# Mutating a minibinder against a pentatricopeptide repeat protein

The target is a pentatricopeptide repeat-containing protein from Mesangiospermae.

Target sequence: MIGGYASHGYAAEALGLLEAMKRLKVKPTYITFISILNACGHTGLVEEGRRCFESMGSEFGIEPGVEHFVALVDIMGRHGQLNEAIDLINGMSANADKAAWGALLGACRIHNNVELARFAAEALMKLEPESSAPYVLLHNMYADVEQWENAAEVRKMLERSNIKKECASSWVDSMVC

Starting binder sequence: MSERIKELIEIAIAKLIEAHAAYRALEEEAARGGEDSERAEERAQEVIAEARRDTREVEEILEEEEEEQ

Modelled complex:
């Protein structure tokens, strides 16, 4: 586990960098905001991240893109605001949906929220019918909380999906580990 | 001076990107069972420390620029 200073340290520096850029009249870019929002995500600075996201348009005339929405979804998900993250994803364009649902699934893994994880994994299964990753992640989450019937059902869902077994060794390793 | 500050800002942003990647690698290692979690944590801490130094350097230069006014 990263220590307490790591959970807060570089997000504060990233936000300070944005303030320095404003004072020096150096225009932040699309990538600038990705970097700052990501820094907020692992540290729990939810309100600061939200304000930063809103400032993109209001202060700098930069329309948020997929990467910014994903970062904000990750911020909300890591820090227990999973329903707010779902609302954000539902308001996004169809172009953003795969990465955002992936971020939500990752957050559900961190918080052991298997009910929302199922919702996110099922959305990914519809968006990427050829991908085994949502099945593997959901299975492992059910196994981690010892919901073995649900874990077995997910495995059967993968078998019925007609996904080729090109990743059979990876799939088996993930399910037995 | 102004061009130097812009260059340092770009370096600091690049380190923030690297810090995020290191943190994500730590999370992925933990999800895989955590065999190398200690090494991944050490790597993440190193990159985070570098990002903090680079952003602090920009802040120090900003303070010096303000004093020149």
């Amino acid at each position: 586990m990263i220590g307490g200073y790591a959970s807060h340290g570089y997000a504060a520096e990233a936000l300070g960098l944005l303030e320095a850029m404003k004072r020096l009249k150096v225009k932040p870019t699309y990538i600038t905001f990705i970097s700052i929002l990501n820094a907020c995500g692992h540290t729990g600075l939810v309100e600061e991240g939200r304000r930063c996201f809103e400032s993109m348009g209001s202060e700098f005339g930069i329309e948020p893109g997929v990467e910014h929405f994903v970062a904000l979804v990750d911020i909300m998900g890591r820090h227990g605001q999973l329903n707010e993250a779902i609302d954000l994803i539902n308001g996004m364009s169809a172009n953003a949906d795969k990465a955002a649902w992936g971020a939500l699934l990752g957050a559900c893994r961190i918080h052991n929220n298997v009910e929302l994880a199922r919702f996110a994994a099922e959305a990914l299964m519809k968006l990427e019918p050829e991908s085994s990753a949502p099945y593997v992640l959901l299975h492992n989450m059910y196994a981690d909380v010892e919901q073995w019937e649900n874990a077995a059902e997910v495995r059967k869902m993968l078998e019925r999906s007609n996904i080729k077994k090109e990743c059979a060794s990876s799939w088996v390793d993930s399910m037995v580990c | 001076m102004s061009e130097r500050i812009k260059e340092l800002i770009e370096i600091a942003i690049a380190k923030l990107i690297e810090a995020h990647a290191a943190y994500r690698a730590l999370e992925e290692e933990a999800a895989r069972g955590g065999e190398d979690s200690e090494r991944a944590e050490e790597r993440a801490q190193e990159v985070i420390a570098e990002a903090r130094r680079d952003t602090r350097e920009v802040e120090e230069i900003l303070e010096e620029e303000e004093e020149e006014q």

Every structure here is computed, and every verdict on binding rests on a prediction rather than a measurement.

## L26A/R52M

Q: How does the starting binder, our first reference, respond to L26A/R52M?

A: Predicted binding is reduced. In the reference, binder L26 in helix 1 rests against target I2, and R52 in helix 2 forms a salt bridge with target E13. Alanine has less reach and methionine has no charge, so either could matter, but the mutant cannot be placed reliably enough to tell.

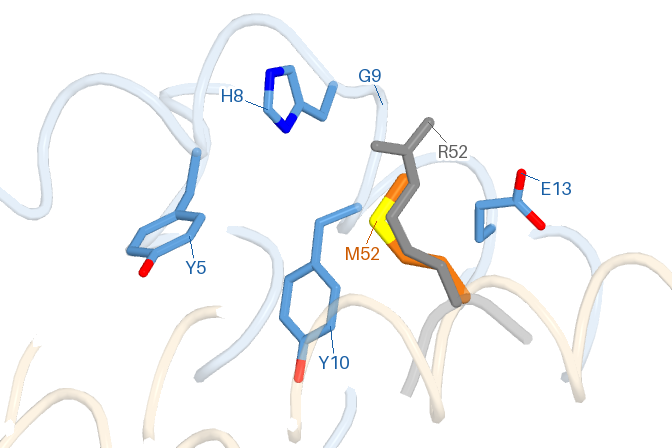
R52M near target Y10 and E13, with the old side chain gray, the new one orange and target residues blue. Dashes in these pictures mark polar contacts in a single prediction; the description keeps to bonds found in a majority of the models.

## K6V/H20Y

Q: What do K6V/H20Y, both in helix 1, do?

A: The mutant scores far below the reference. Binder K6 lies against target V26, and H20 against target N38. Valine is shorter than lysine and less suited to a helix, while tyrosine may crowd the histidine's site. With no trustworthy model of the complex, both explanations are guesses.

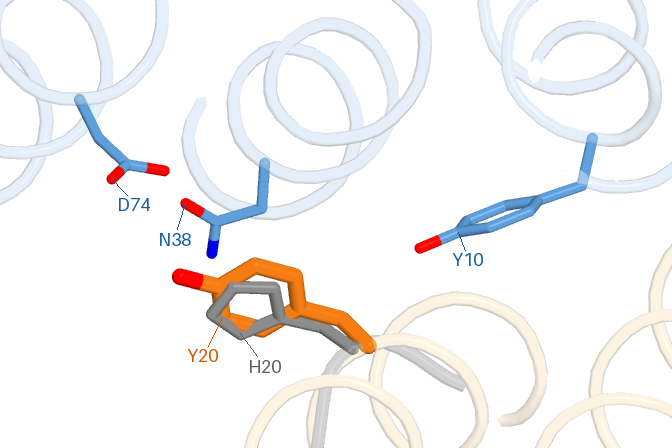
H20Y laid onto the reference pose, with target Y10, N38 and D74.

## A31R/L62M

Q: How does the binder fare with A31R/L62M?

A: It scores below the reference. Binder A31 only grazes target R109, so an arginine there could bring like charges together. In helix 2, L62 nestles against target A20, R23 and L24, where flexible methionine may fit less snugly. The mutant's placement is too uncertain to confirm either idea.

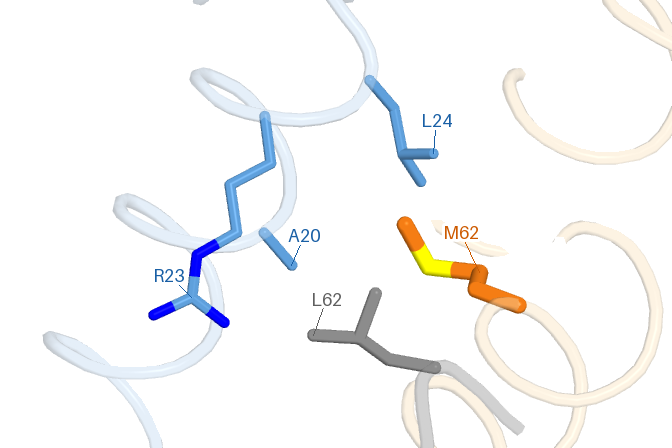
L62M beside target A20, R23 and L24.

## L16V/I48W

Q: What follows when L16V/I48W shrinks one hydrophobic side chain and enlarges another?

A: Predicted binding is sharply reduced. Binder L16 sits against target Y10, A14 and S35, and I48 meets the same tyrosine from helix 2. Valine may fall short, or tryptophan may be too bulky, though no dependable pose emerges to show which.

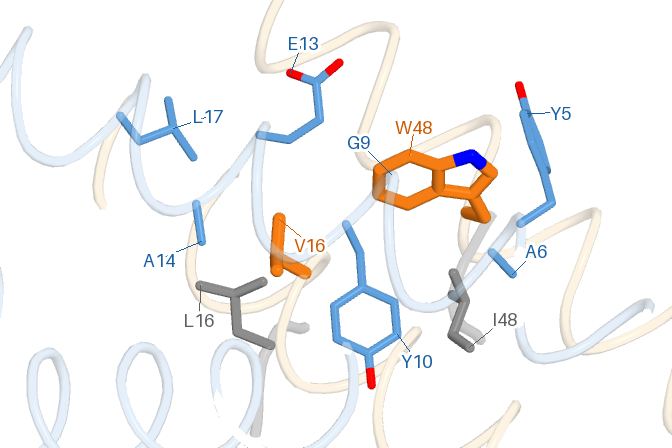
L16V/I48W, with target residues including Y10, A14 and L17.

## H20N/E41R

Q: What is the effect of H20N/E41R?

A: Predicted binding is greatly improved, and this mutant becomes the reference. Where binder H20 simply leaned on target N38, N20 keeps that contact and hydrogen-bonds to target Y10, H42 and the backbone of S35 and A39. A compact amide that both donates and accepts hydrogen bonds seems well suited to this polar site.

Binder position 41 makes no lasting target contact before or after, so H20N is the likelier cause, although it is not tested alone. Elsewhere, binder E59 gains contact with target G16 and L17, while binder I5, I9 and L16 lose their respective contacts with target L24, L17 and Y10.

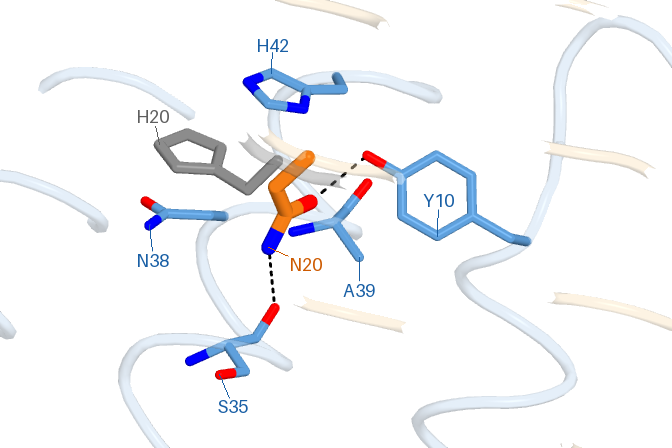
H20N among target Y10, S35, N38, A39 and H42.

## A19P/E27D

Q: With H20N/E41R carried forward, what does A19P/E27D do?

A: This mutant falls far below the reference and has no reliable pose. Binder A19 touches target Y10, and proline, lacking a backbone NH, could distort helix 1 right beside N20. Binder E27 forms a salt bridge with target R78 that the shorter aspartate may struggle to keep.

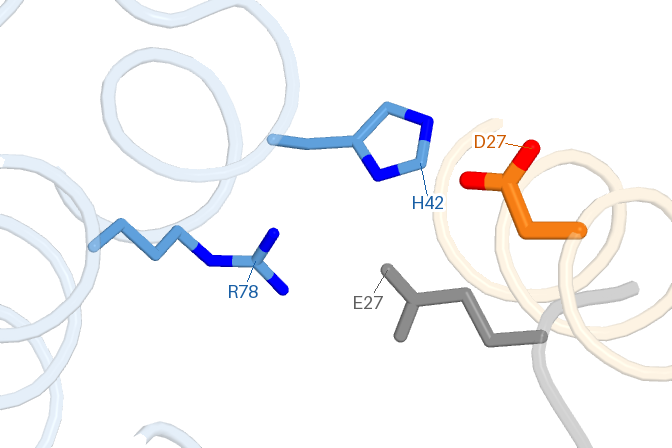
E27D near target H42 and R78.

## R24D/T55I

Q: How does R24D/T55I compare with the reference?

A: It scores above it and takes over as the reference. Binder R24 holds a positive charge close to target R78, whereas D24 removes that likely repulsion and hydrogen-bonds to target H42. In helix 2, I55 rests against target E13 as threonine did, with a more hydrophobic side chain that also favors a helix more.

Binder L16 now gains contact with target Y10, S35 and I36, while N20 gives up its N38 contact and its hydrogen bond to H42. Charge relief is a plausible explanation, but the share of each mutation is unknown.

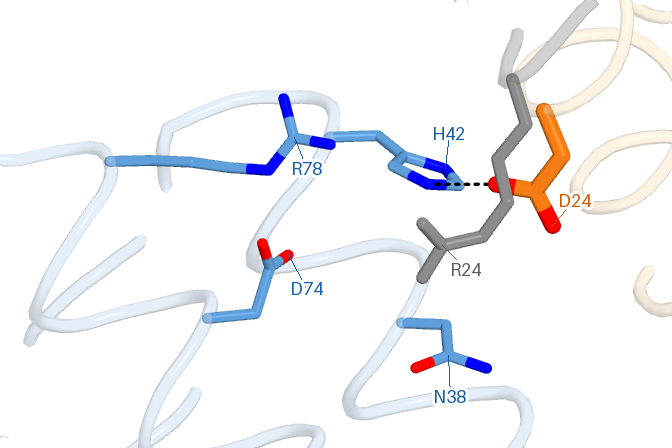
R24D with target N38, H42, D74 and R78.

## L16M/L62V

Q: The reference now carries H20N/E41R/R24D/T55I, so what does adding L16M/L62V do?

A: Predicted binding drops steeply. Binder M16 keeps leucine's contacts with target A14, S35 and I36 but loses Y10. The smaller V62 still reaches target L24. Binder A12 and E59 no longer rest on target L17, although V58 now does, and I13 leaves target T32. This suggests looser packing along both helices.

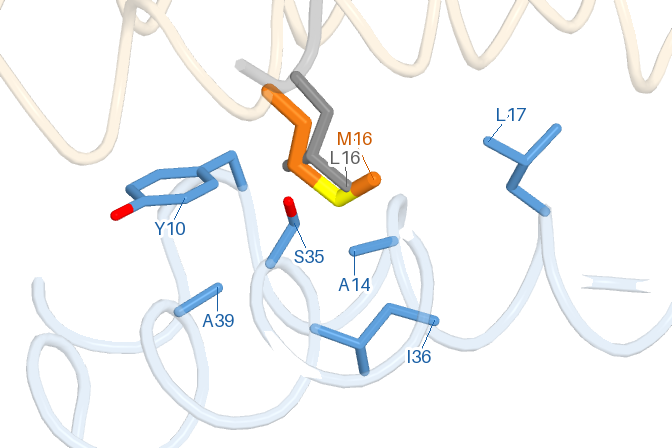
L16M among target Y10, A14, S35 and I36.

## L16M/R56H

Q: What happens with L16M/R56H?

A: The mutant scores below the reference. Binder M16 again misses target Y10. In helix 2, R56 forms a salt bridge with target E13, which the shorter, mostly neutral H56 only brushes. Either loss could contribute, and the result is poorer even though binder N20 regains its N38 contact and H42 hydrogen bond on the target.

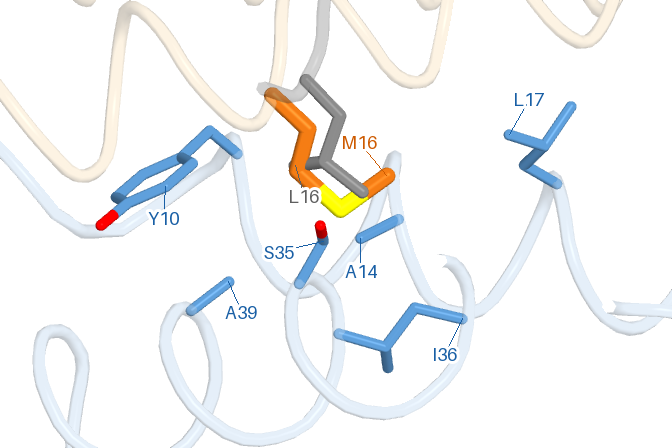
L16M with target Y10, A14, L17 and I36.

## I13W/R52K

Q: How does the prediction respond to I13W/R52K?

A: Predicted binding is essentially unchanged, so the reference stays. Binder I13 touches target T32, and the larger W13 also spreads across target A14, L17, M21 and I36. K52 stays against target Y10 and E13 and hydrogen-bonds to the H8 backbone, but lacks arginine's salt bridge to E13.

Binder R56 loses its bridge to that glutamate too, and binder I9 and A12 lose target V26 and L17, respectively. Gains and losses may cancel: a wider hydrophobic footprint does not guarantee a higher score.

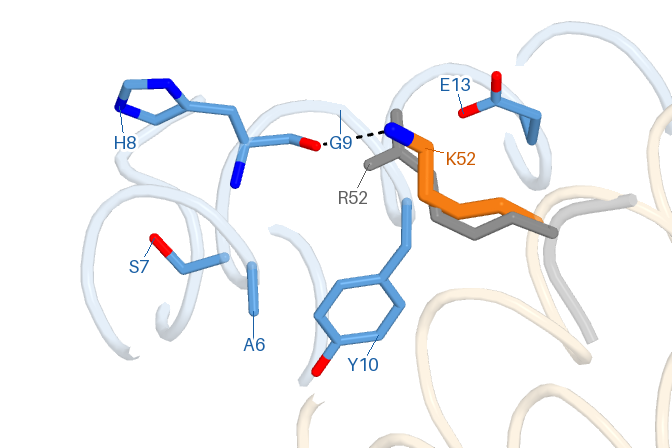
R52K near target H8, Y10 and E13.

## A19Q/L62K

Q: What comes of the polar substitutions A19Q/L62K?

A: Predicted binding is much reduced, and the binder's position becomes uncertain. Binder A19 lies against target Y10, where glutamine may lack room. L62 touches target L24, and lysine would put a positive charge by that hydrophobic side chain and near target R23. Neither effect is isolated.

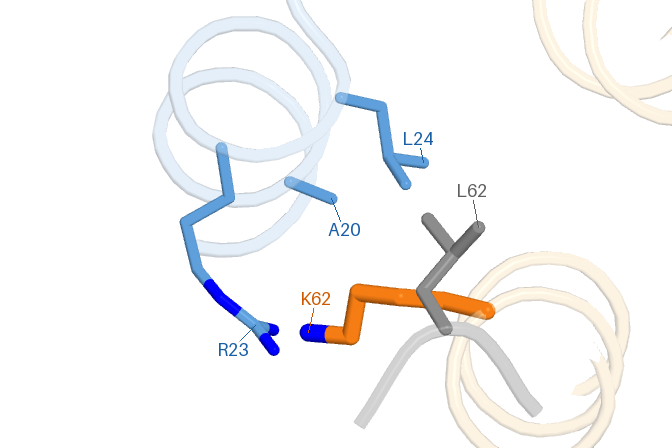
L62K alongside target A20, R23 and L24.

## Y23A/E63D

Q: Where does Y23A/E63D leave the binder?

A: It scores about level with the reference, which is retained. Binder Y23 rests on target H42 and hydrogen-bonds to its backbone. A23 loses that bond but touches both H42 and Y10. In helix 2, D63 forms a salt bridge with target R23, which E63 hardly reached, and elsewhere binder E27 gains a hydrogen bond to target H42. The tyrosine may be dispensable, or these gains may offset its loss.

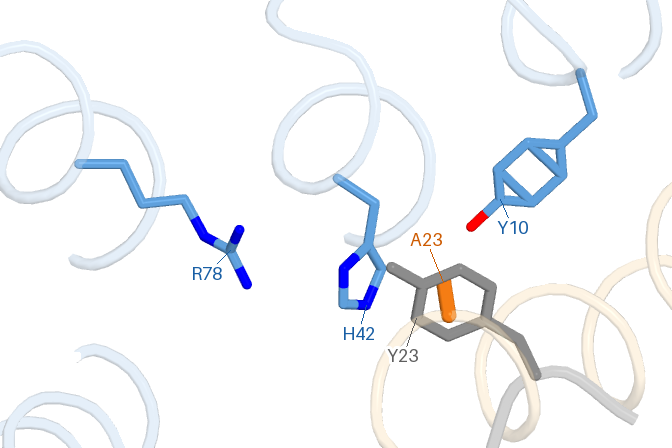
Y23A with target Y10, H42 and R78.

## L16M/Q45E

Q: What does the pairing L16M/Q45E do?

A: Predicted binding is reduced. Binder position 45, in helix 2, has no persistent target contact as either residue, while M16 once more loses target Y10. As with L16M/R56H, binder N20 recovers contacts with target N38 and H42. The recurring pattern suggests that branched leucine fills this site better than methionine, though an indirect effect of Q45E remains possible.

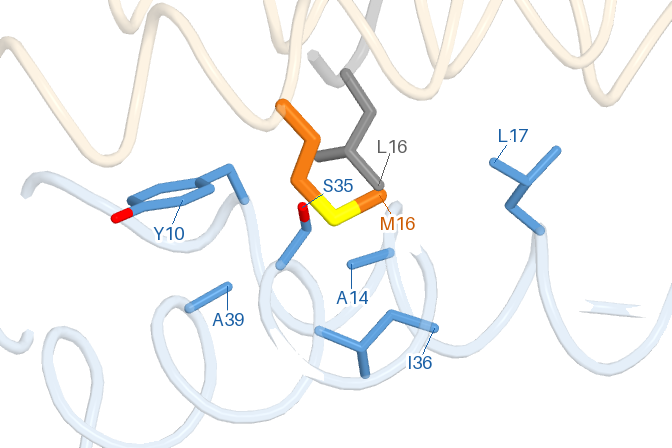
L16M beside target Y10, S35, I36 and A39.

## I13S/N20M

Q: How does I13S/N20M fare?

A: It lands far below the reference, without a credible pose. Serine offers little hydrophobic surface to replace binder I13 against target T32. Methionine cannot reproduce the hydrogen bonds from binder N20 to target Y10 and the S35 and A39 backbone. Both changes plausibly contribute.

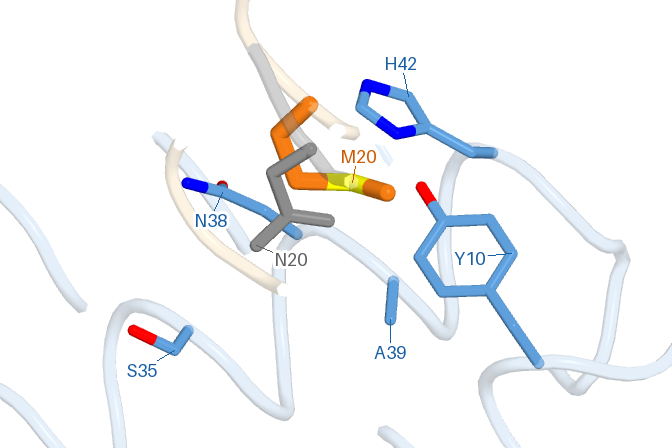
N20M laid onto the reference pose, with target Y10, S35, A39 and H42.

## N20H/E59K

Q: What happens when N20H/E59K restores the starting histidine and reverses a charge in helix 2?

A: The mutant scores far below the reference. Binder H20 hydrogen-bonds to target N38 and H42 but lacks asparagine's bonds to Y10 and the S35 and A39 backbone. K59 keeps target G16 but loses glutamate's packing and backbone hydrogen bond with L17. Binder L16 also loses target I36. The result fits a preference for asparagine at position 20, though E59K may share the blame.

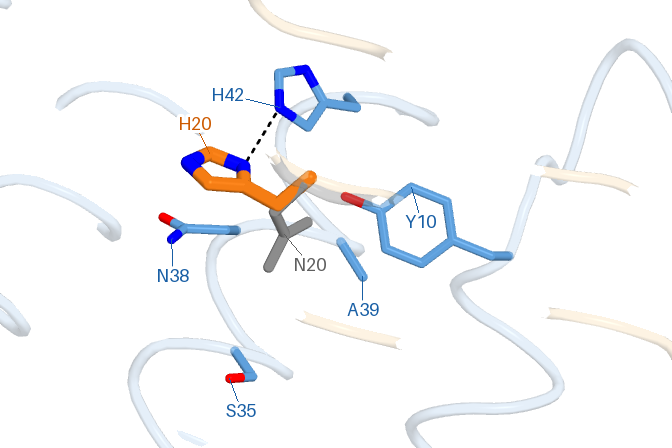
N20H among target Y10, S35, N38, A39 and H42.

## A12K/R52G

Q: What is the outcome of A12K/R52G?

A: Predicted binding is reduced. Binder K12 still touches target L17, as alanine did, but brings a charge to a hydrophobic neighbor. Binder R52 lies along target G9, Y10 and E13, whereas G52 scarcely meets them and cannot form the E13 salt bridge. Glycine may also loosen helix 2. Elsewhere, binder N20 loses its bond to the target A39 backbone while regaining one to H42.

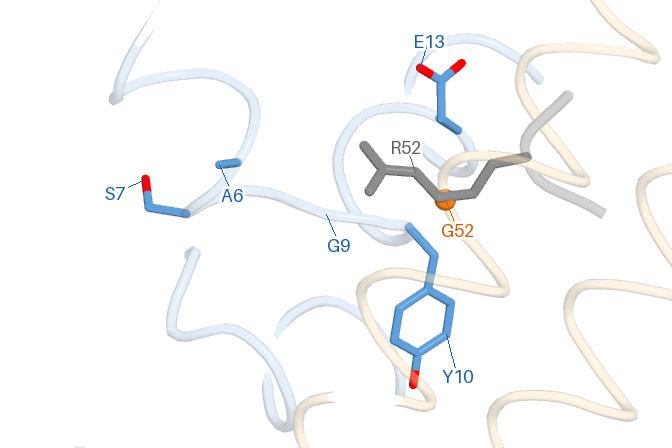
R52G near target G9, Y10 and E13.

## What the predictions favor

The best design carries H20N/R24D/E41R/T55I. It scores far above the starting binder, and its interface is modelled with confidence.

Final binder sequence: MSERIKELIEIAIAKLIEANAAYDALEEEAARGGEDSERARERAQEVIAEARRDIREVEEILEEEEEEQ

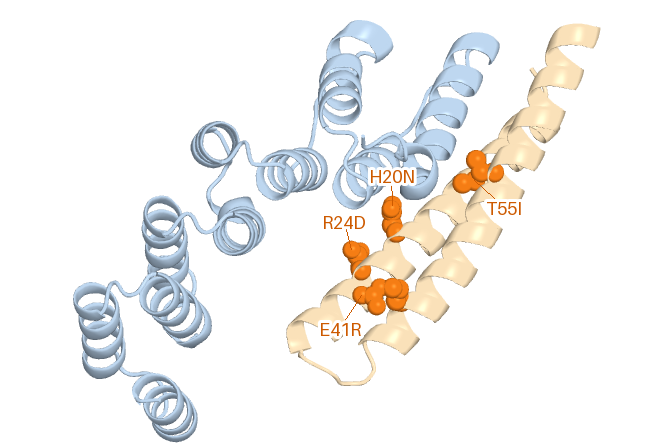
The final complex, with the target pale blue, the binder pale orange and side chains that differ from the start as orange spheres.

In helix 1, the predictions favor leucine at binder position 16, against target Y10, A14, S35 and I36, and a small alanine at 19. Asparagine at 20 supplies hydrogen bonds to target Y10 and the S35 and A39 backbone. Acidic side chains at binder 24 and 27 suit the region around target H42 and R78. Hydrophobic binder residues at 9, 12 and 13 cover target M21, V26, L17 and T32, with apparent room for tryptophan at 13.

In helix 2, the favored binder has I48 on target Y10, and I55 with positively charged R52 and R56 around target E13. Binder E59 meets target G16 and L17, L62 rests on target L24, and E66 pairs with target R23.

The predictions argue against methionine or valine at binder 16, proline or glutamine at 19, larger side chains at 20, replacing L62, uncharged residues at 52 or 56, and positive charge near target R78. Since every mutation comes with a partner, these preferences remain inferences.